Substitutions in a minibinder against a Vibrionaceae TetR family protein

The target is a bacterial regulatory protein of the TetR family, from Vibrionaceae.

Target sequence: MAKITVEQREKNKKEFDLVVEEIFWERGWDAVTLNEVSKRSGKPKPTVQNYYPDRTHFGEALRGKIFPVVMSCLDLSSPSEFKISWETQLSTNRKFRMVVNLLVSNATSEQTNDMTVNGIIRLRHLLSEKWDSEKEAFDSLMWVLGLSVLRLAENRIK

Starting binder: MSPAQEILSEFFNISFLEFALLNSAKADDDDDDDDDNKKKRKELIKEFEEAMDELEAIALRILRQ

The two are predicted to dock like this:
Amino acid sequence: MAKITVEQREKNKKEFDLVVEEIFWERGWDAVTLNEVSKRSGKPKPTVQNYYPDRTHFGEALRGKIFPVVMSCLDLSSPSEFKISWETQLSTNRKFRMVVNLLVSNATSEQTNDMTVNGIIRLRHLLSEKWDSEKEAFDSLMWVLGLSVLRLAENRIK
Amino acid sequence: MSPAQEILSEFFNISFLEFALLNSAKADDDDDDDDDNKKKRKELIKEFEEAMDELEAIALRILRQ
Repeated sequence: MAKITVEQREKNKKEFDLVVEEIFWERGWDAVTLNEVSKRSGKPKPTVQNYYPDRTHFGEALRGKIFPVVMSCLDLSSPSEFKISWETQLSTNRKFRMVVNLLVSNATSEQTNDMTVNGIIRLRHLLSEKWDSEKEAFDSLMWVLGLSVLRLAENRIK
Repeated sequence: MSPAQEILSEFFNISFLEFALLNSAKADDDDDDDDDNKKKRKELIKEFEEAMDELEAIALRILRQ
């Protein structure tokens, strides 16, 4: 059996990465598994595992694919515009809701006890500096995250 | 996207990668995880911390201009 070229491996990886992204947008992070990628791609688990030895590699496949979709929807110019844009997207944009659900579930997960970097904390610090107000950054984040929990609880991601 | 939106996207990307790393260890459901794997995870987490700190420093310089 001939070895595949670097070019062919890169092509295969891109095709797998598309499958990973499709699973994420359909069913979220918990569904992004070796079993599901194997099933969707029609490739054996060992073949998939060669490209994705662990879930961190699935996470790398999603880098630049999910958070920019959400952050591009937000208006960071003021606390008021931030809240308006977040609320609007939360009600009208399924992908926005899926990524927010990921953020909330990660924040309350057992794995968070061992985490040392926290995007929400860094968001709070950056907004505090941008708006020159720690209070407005905290209050605005509390408002949008609290609203998100309530709306996700009411509607369940469809 | 604005520079602030790009920075925020990267904050969440890095945080998510740390979560995925820890989630991968949990998914094995192996209480006897060996010491070599634990050391590798700690090293990656330190790299994530350093990357996050560097990114935040860049963001603060941009916002102060």

All structures and outcomes below were computed, and none was measured in an experiment.

1. The first mutant of the starting design, the initial baseline, was F16→S + F19→W + E49→D. On the binder's first helix, F16 lay against target W29, L62, F67 and L102, and F19 against N106, S109, Q111 and M115; on its second helix, E49 hydrogen-bonded to target T116. The mutant was predicted to bind far worse and was dropped. It could not be placed reliably on the target, perhaps because serine left a hydrophobic pocket empty or tryptophan crowded its site.

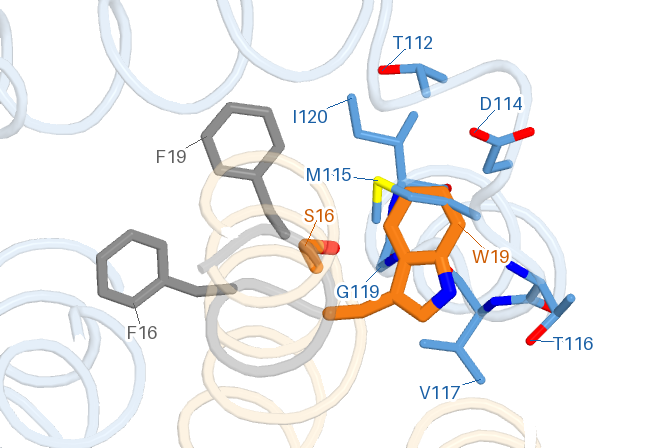
F19→W and F16→S laid onto the earlier design's pose near target M115, T116 and V117, with old side chains gray, new ones orange and target residues blue. Here and below, any dashes link polar atoms that lie close in one sampled model; the description keeps to bonds found in a majority of the models.

2. In S9→N + F16→I + A59→R, the original S9 touched target F67 and P68, F16 sat among hydrophobic residues, and A59 only grazed target L126. Much weaker binding was predicted, so the baseline stood. No dependable complex emerged. Isoleucine is hydrophobic but may not fill the space of a flat ring, although either companion substitution could also have been responsible.

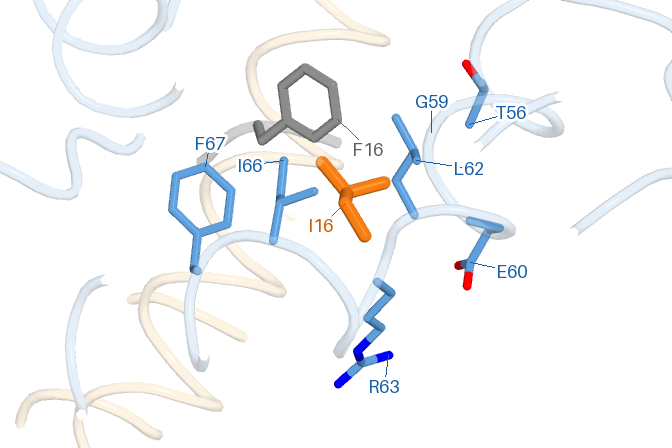
F16→I laid onto the earlier design's pose near target L62, I66 and F67.

3. Next came A20→G + L22→F + E56→S. Binder A20 rested on target W29, L22 met Q111, D114 and M115, and E56 formed a salt bridge with R122. This mutant was predicted to bind far more weakly and was discarded. Its position on the target was uncertain. Glycine removes the methyl group facing W29 and tends to destabilize helices, which is one plausible cause.

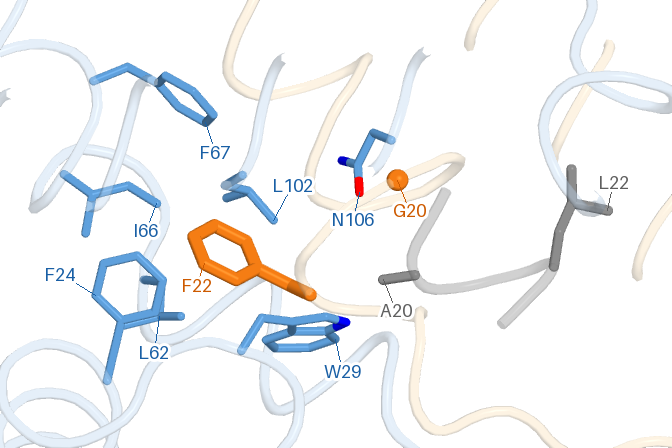
L22→F and A20→G laid onto the earlier design's pose, with target W29, L102 and N106.

4. F11→M + F16→M + E18→F altered the first helix. F11 touched target R122, F16 occupied the pocket by W29 and F67, and E18 hydrogen-bonded to the target loop at T116 and V117. The prediction was for far worse binding, and the baseline was kept. No reliable arrangement was found. Every mutant replacing F16 so far had fared badly, suggesting that its ring mattered, though it was never changed alone.

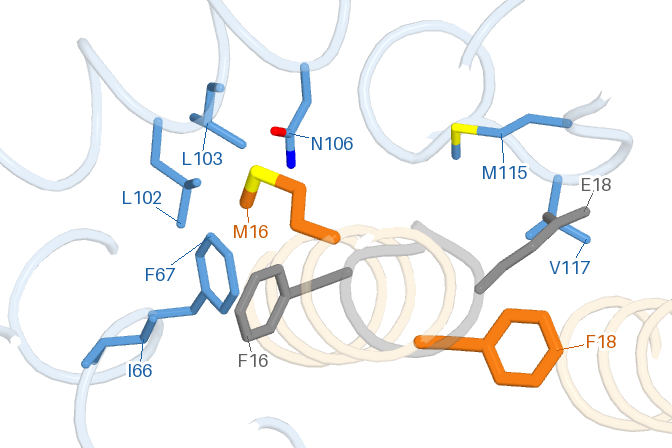
F16→M and E18→F laid onto the earlier design's pose near target F67, L102, M115 and V117.

5. E10→N + L21→A + L60→R replaced a glutamate paired with target R63, a leucine whose backbone hydrogen-bonded to target T56, and a second-helix leucine beside target E129. Binding was predicted to be much worse, and the mutant was set aside. It had no trustworthy placement. Losing the E10 salt bridge may have outweighed any attraction between the new arginine and E129.

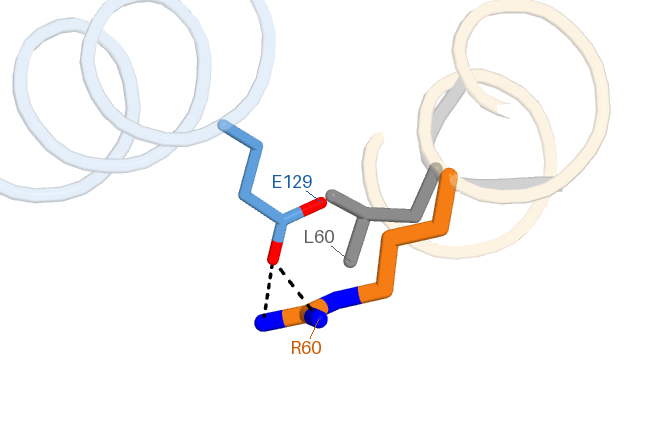
L60→R beside target E129.

6. In M1→K + F12→Y + L21→Y, the terminal M1 had touched target P68, M71 and S72, and L21 had bonded to T56. F12 was surrounded by target F67, M71, L103, G119, I120 and L123. The mutant was predicted to bind much more weakly and was not kept. The complex was poorly defined. Tyrosine's hydroxyl is costly to bury without a partner, so the nonpolar site around position 12 may have disfavored it.

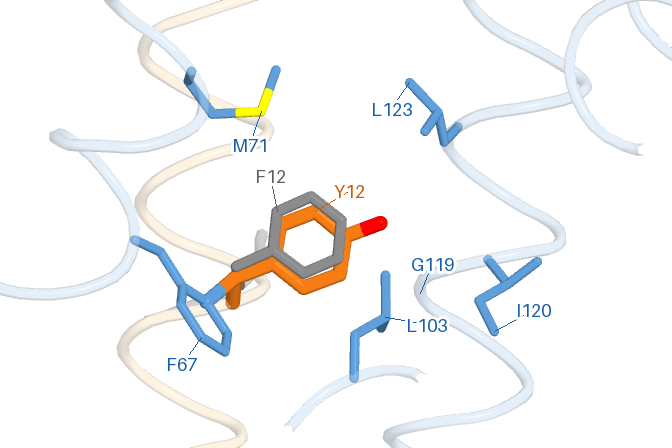
F12→Y among target F67, M71, L103, I120 and L123.

7. I7→P + F11→L + E18→V changed a residue with no consistent target contact, the ring against target R122, and the glutamate bonded to T116 and V117. Predicted binding was about the same, and the baseline remained. L11 still touched R122, while V18 lay against V117 without the old hydrogen bonds. Binder S15 gained bonds to target N106 and the V117 backbone, which may have compensated, although M1 and Q5 lost some contact around M71. Neither F11 nor E18 appeared indispensable.

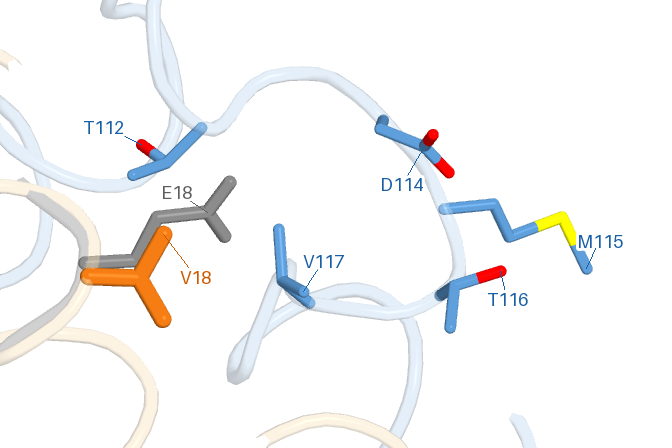
E18→V beside target M115, T116 and V117.

8. A20→G + I45→Y + L63→F involved the alanine on target W29 and two second-helix residues: I45, against target T116, and L63, against L126, E129 and K130. Far weaker binding was predicted, leaving the baseline in place. No credible complex was obtained. The glycine shared with mutant 3 was again a suspect, but the larger rings might also have fitted poorly.

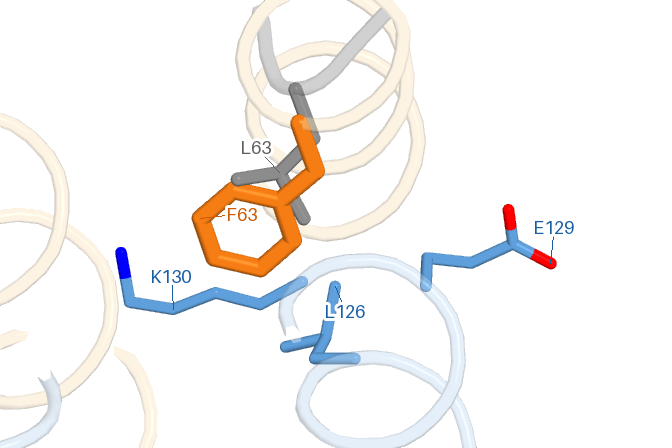
L63→F near target L126, E129 and K130.

9. In F11→I + K26→I + A51→E, F11 had touched target R122, K26 had met Q111 and formed a salt bridge with E110, and A51 had no regular target partner. This mutant was predicted to bind more tightly and became the baseline. I11 kept the R122 contact, I26 kept Q111 but gave up the salt bridge, and E51 paired with target R63. Binder E56 and L60 also reached target L126, while F16 lost contact with L62 and I45 with T116. The added charge pair or closer packing around L126 may have helped, but no substitution was isolated.

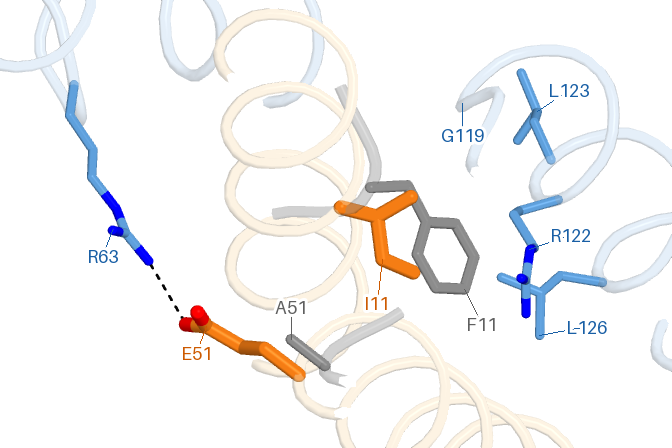
F11→I and A51→E with target R63, R122 and L126.

10. F12→E + N13→Q + F19→E was made on the new baseline. F12 filled its nonpolar site, N13 touched target R63 and F67 and bonded to the G64 backbone, and F19 lay against N106, S109 and Q111. The mutant was predicted to bind far worse and was rejected. Its binding geometry was unresolved. Burying a carboxylate in place of F12 was probably expensive, and removing the F19 ring may have added to the cost.

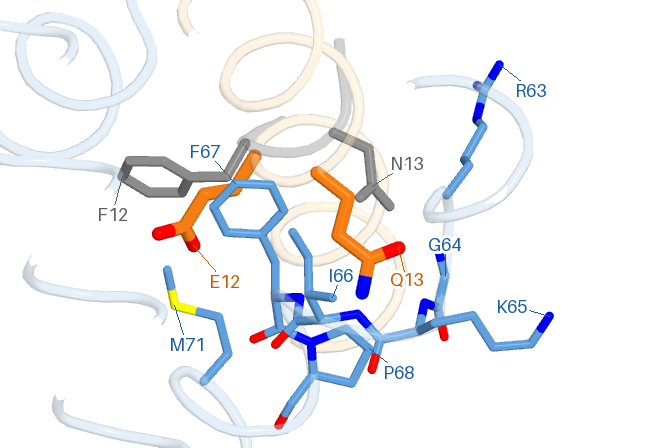
F12→E and N13→Q laid onto the earlier design's pose near target R63, G64, F67 and M71.

11. With L8→V + E10→V + F12→Y, the binder exchanged a leucine touching target M71, L123 and L126, the glutamate paired with R63, and the enclosed F12. Predicted binding fell sharply, so nothing was carried forward. The mutant could not be positioned with confidence. As in mutant 6, the added hydroxyl may have been unwelcome, but the shorter side chain at 8 and the lost charge at 10 offered other explanations.

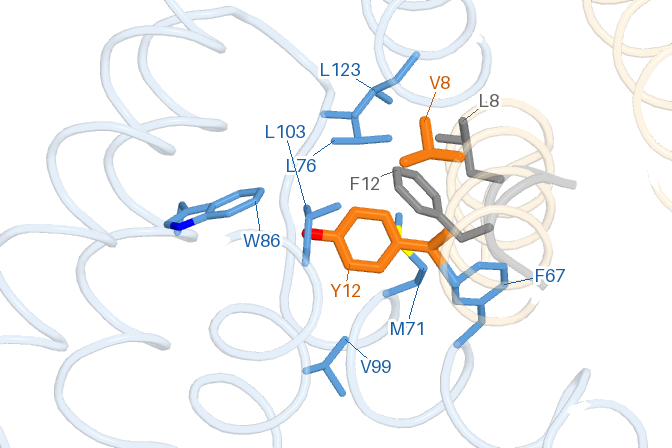
F12→Y and L8→V among target F67, M71, L76 and L123.

12. S9→L + E18→Q + E51→A changed the serine by target F67 and P68, the glutamate that now touched only M115, and the recently acquired partner of R63. It was predicted to bind much worse, and the baseline held. No settled complex was found. Since the starting design had alanine at 51 and mutant 7 tolerated valine at 18, an oversized leucine at 9 was a reasonable suspect.

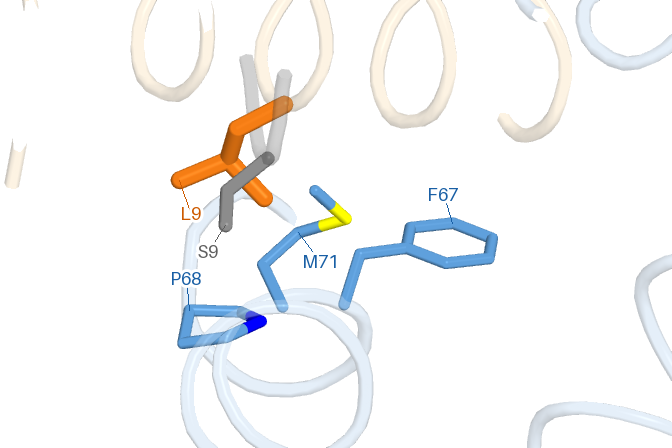
S9→L beside target F67, P68 and M71.

13. Before L21→H + N23→I + F48→H, the L21 backbone bonded to target T56, N23 hydrogen-bonded to R55, and F48 made no lasting target contact. The mutant was predicted to bind far more weakly and was dropped. H21 only brushed T56, I23 scarcely reached Q111, and binder N13 lost its bond to target G64. The missing hydrogen bonds probably loosened the first helix's hold, and H48 might have disturbed the binder's own packing.

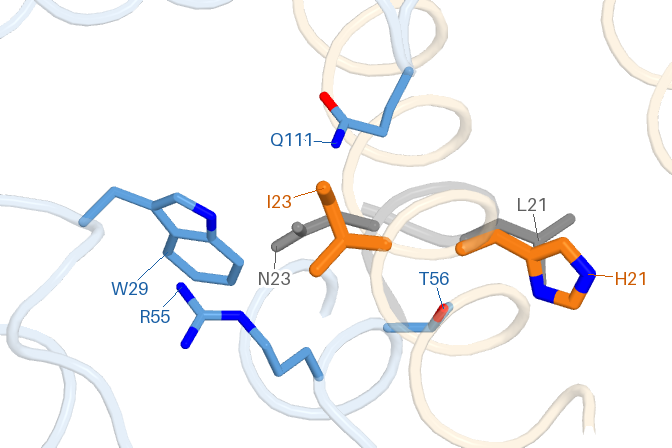
N23→I and L21→H near target W29, R55, T56 and Q111.

14. In L17→M + I26→V + E56→S, L17 had lain along target G59, E60 and R63, I26 had touched Q111, and E56 had contacted L126 and paired with R122. Essentially no change in binding was predicted, and the baseline was retained. M17 traded R63 for T56, V26 kept Q111, and S56 hydrogen-bonded to R122. These similar contacts may have sufficed, and they made E56→S a less likely cause of mutant 3's result.

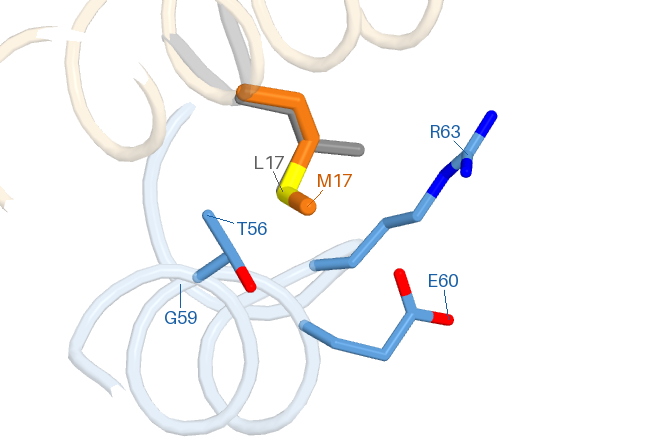
L17→M along target T56, G59, E60 and R63.

15. E51→Q + A59→I + L63→I altered the second helix, where E51 paired with target R63, A59 touched L126, and L63 touched L126 and K130. Much weaker binding was predicted, and the mutant was not adopted. The binder moved on the target: I59 still met L126, but Q51 and I63 had no consistent partners. Binder I11, F12 and S15 lost contacts with target R122, I120 and G119, respectively. The lost charge or the β-branched isoleucines may have unseated both helices.

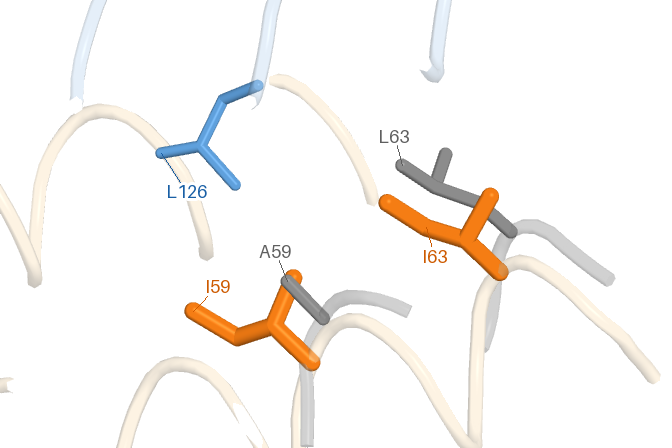
L63→I and A59→I near target L126, with the old binder laid onto the new pose.

16. E10→R + L17→I + E18→P replaced the first helix's salt-bridge partner for target R63, the leucine along G59, E60 and R63, and the glutamate by M115. This mutant was predicted to bind far worse and was discarded. It gave no reliable complex. Arginine at 10 would be expected to repel R63, and a mid-helix proline could distort the binding surface.

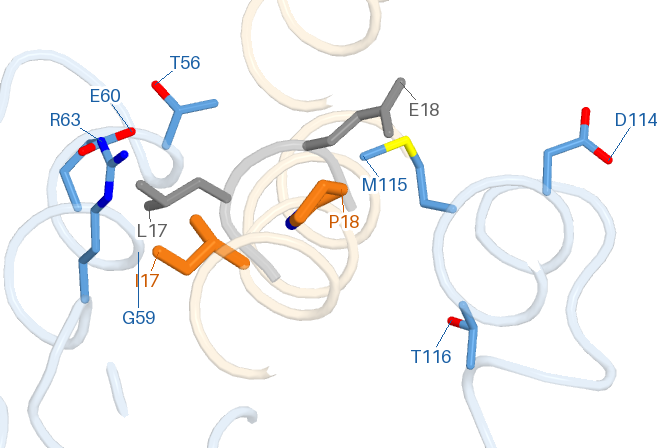
L17→I and E18→P with target G59, E60, R63 and M115.

17. In S9→V + N23→E + M52→S, S9 had touched target F67 and P68, N23 had bonded to R55, and M52 had rested against R122. The mutant was predicted to bind better and became the baseline. V9 additionally reached target M71, and E23 formed a salt bridge with R55 and a hydrogen bond with W29, despite the nearby negative charge of D30. S52 touched R122 and V117, and binder I14 and S15 also gained contacts with V117. A compact hydrophobic group at 9 and an acid at 23 plausibly suited their surroundings, though their contributions could not be separated.

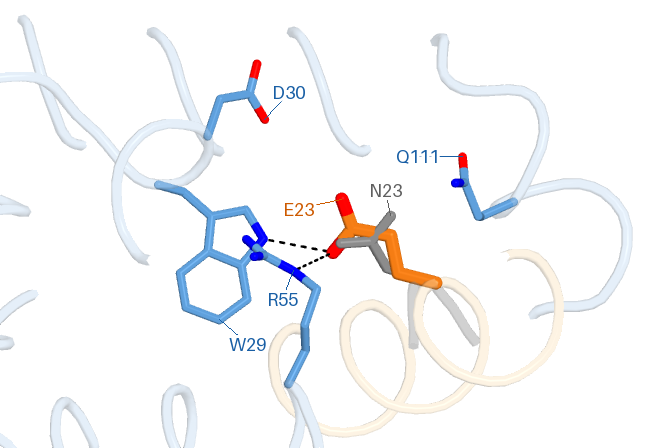
N23→E among target W29, D30, R55 and Q111.

18. S15→N + E23→Y + A59→P changed the serine bonded to the backbone of target V117 and G119, the glutamate engaging R55 and W29, and the alanine against L126. Binding was predicted to be far weaker, so the baseline stayed. The mutant's placement was uncertain. Asparagine may have crowded the target backbone, tyrosine could not keep the salt bridge, and proline may have bent the second helix.

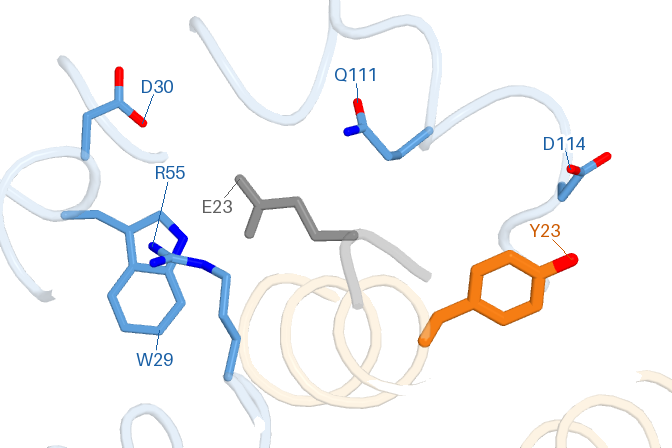
E23→Y laid onto the earlier design's pose near target W29, D30, R55 and Q111.

The best design was mutant 17, carrying S9→V + F11→I + N23→E + K26→I + A51→E + M52→S. It was predicted to bind far more tightly than the starting design, with a confidently modelled interface.

Final binder: MSPAQEILVEIFNISFLEFALLESAIADDDDDDDDDNKKKRKELIKEFEEESDELEAIALRILRQ

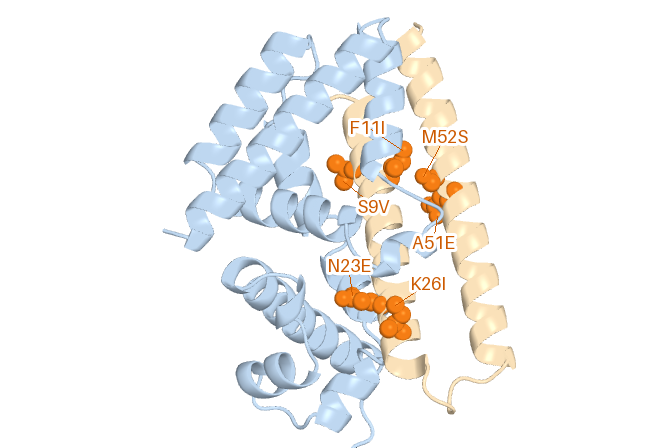
The final complex, with the target pale blue, the binder pale orange and side chains that differ from the start shown as orange spheres.

Because substitutions always came in groups, the preferences at single positions remain inferences. The predictions favored a first helix with phenylalanine at 12 and 16, filling the hydrophobic target surface formed by W29, F67, M71, L102, L103, I120 and L123. Leucine at 8 and valine at 9 extended that packing, with F19 and L22 against target Q111 and M115. Small residues appeared to suit 15, where serine bonded to the target backbone, and 20, where alanine met W29.

Around this core, the predictions favored acids facing the target's arginines: binder E10 with R63, E23 with R55, and D53 and E56 with R122. Glutamate at 51 accompanied a gain, although its salt bridge was absent from the final model. On the second helix, A59, L60 and L63 covered target L126. Positions 11, 17, 18, 26 and 56 tolerated some variation.

The predictions disfavored mutants that replaced F12 or F16, removed the charge at 10, enlarged position 9 to asparagine or leucine, or put hydrophobic side chains at 23. Glycine at 20 and proline at 18 or 59 also appeared only in mutants predicted to bind much worse, although proline was tolerated at 7, near the start of the first helix.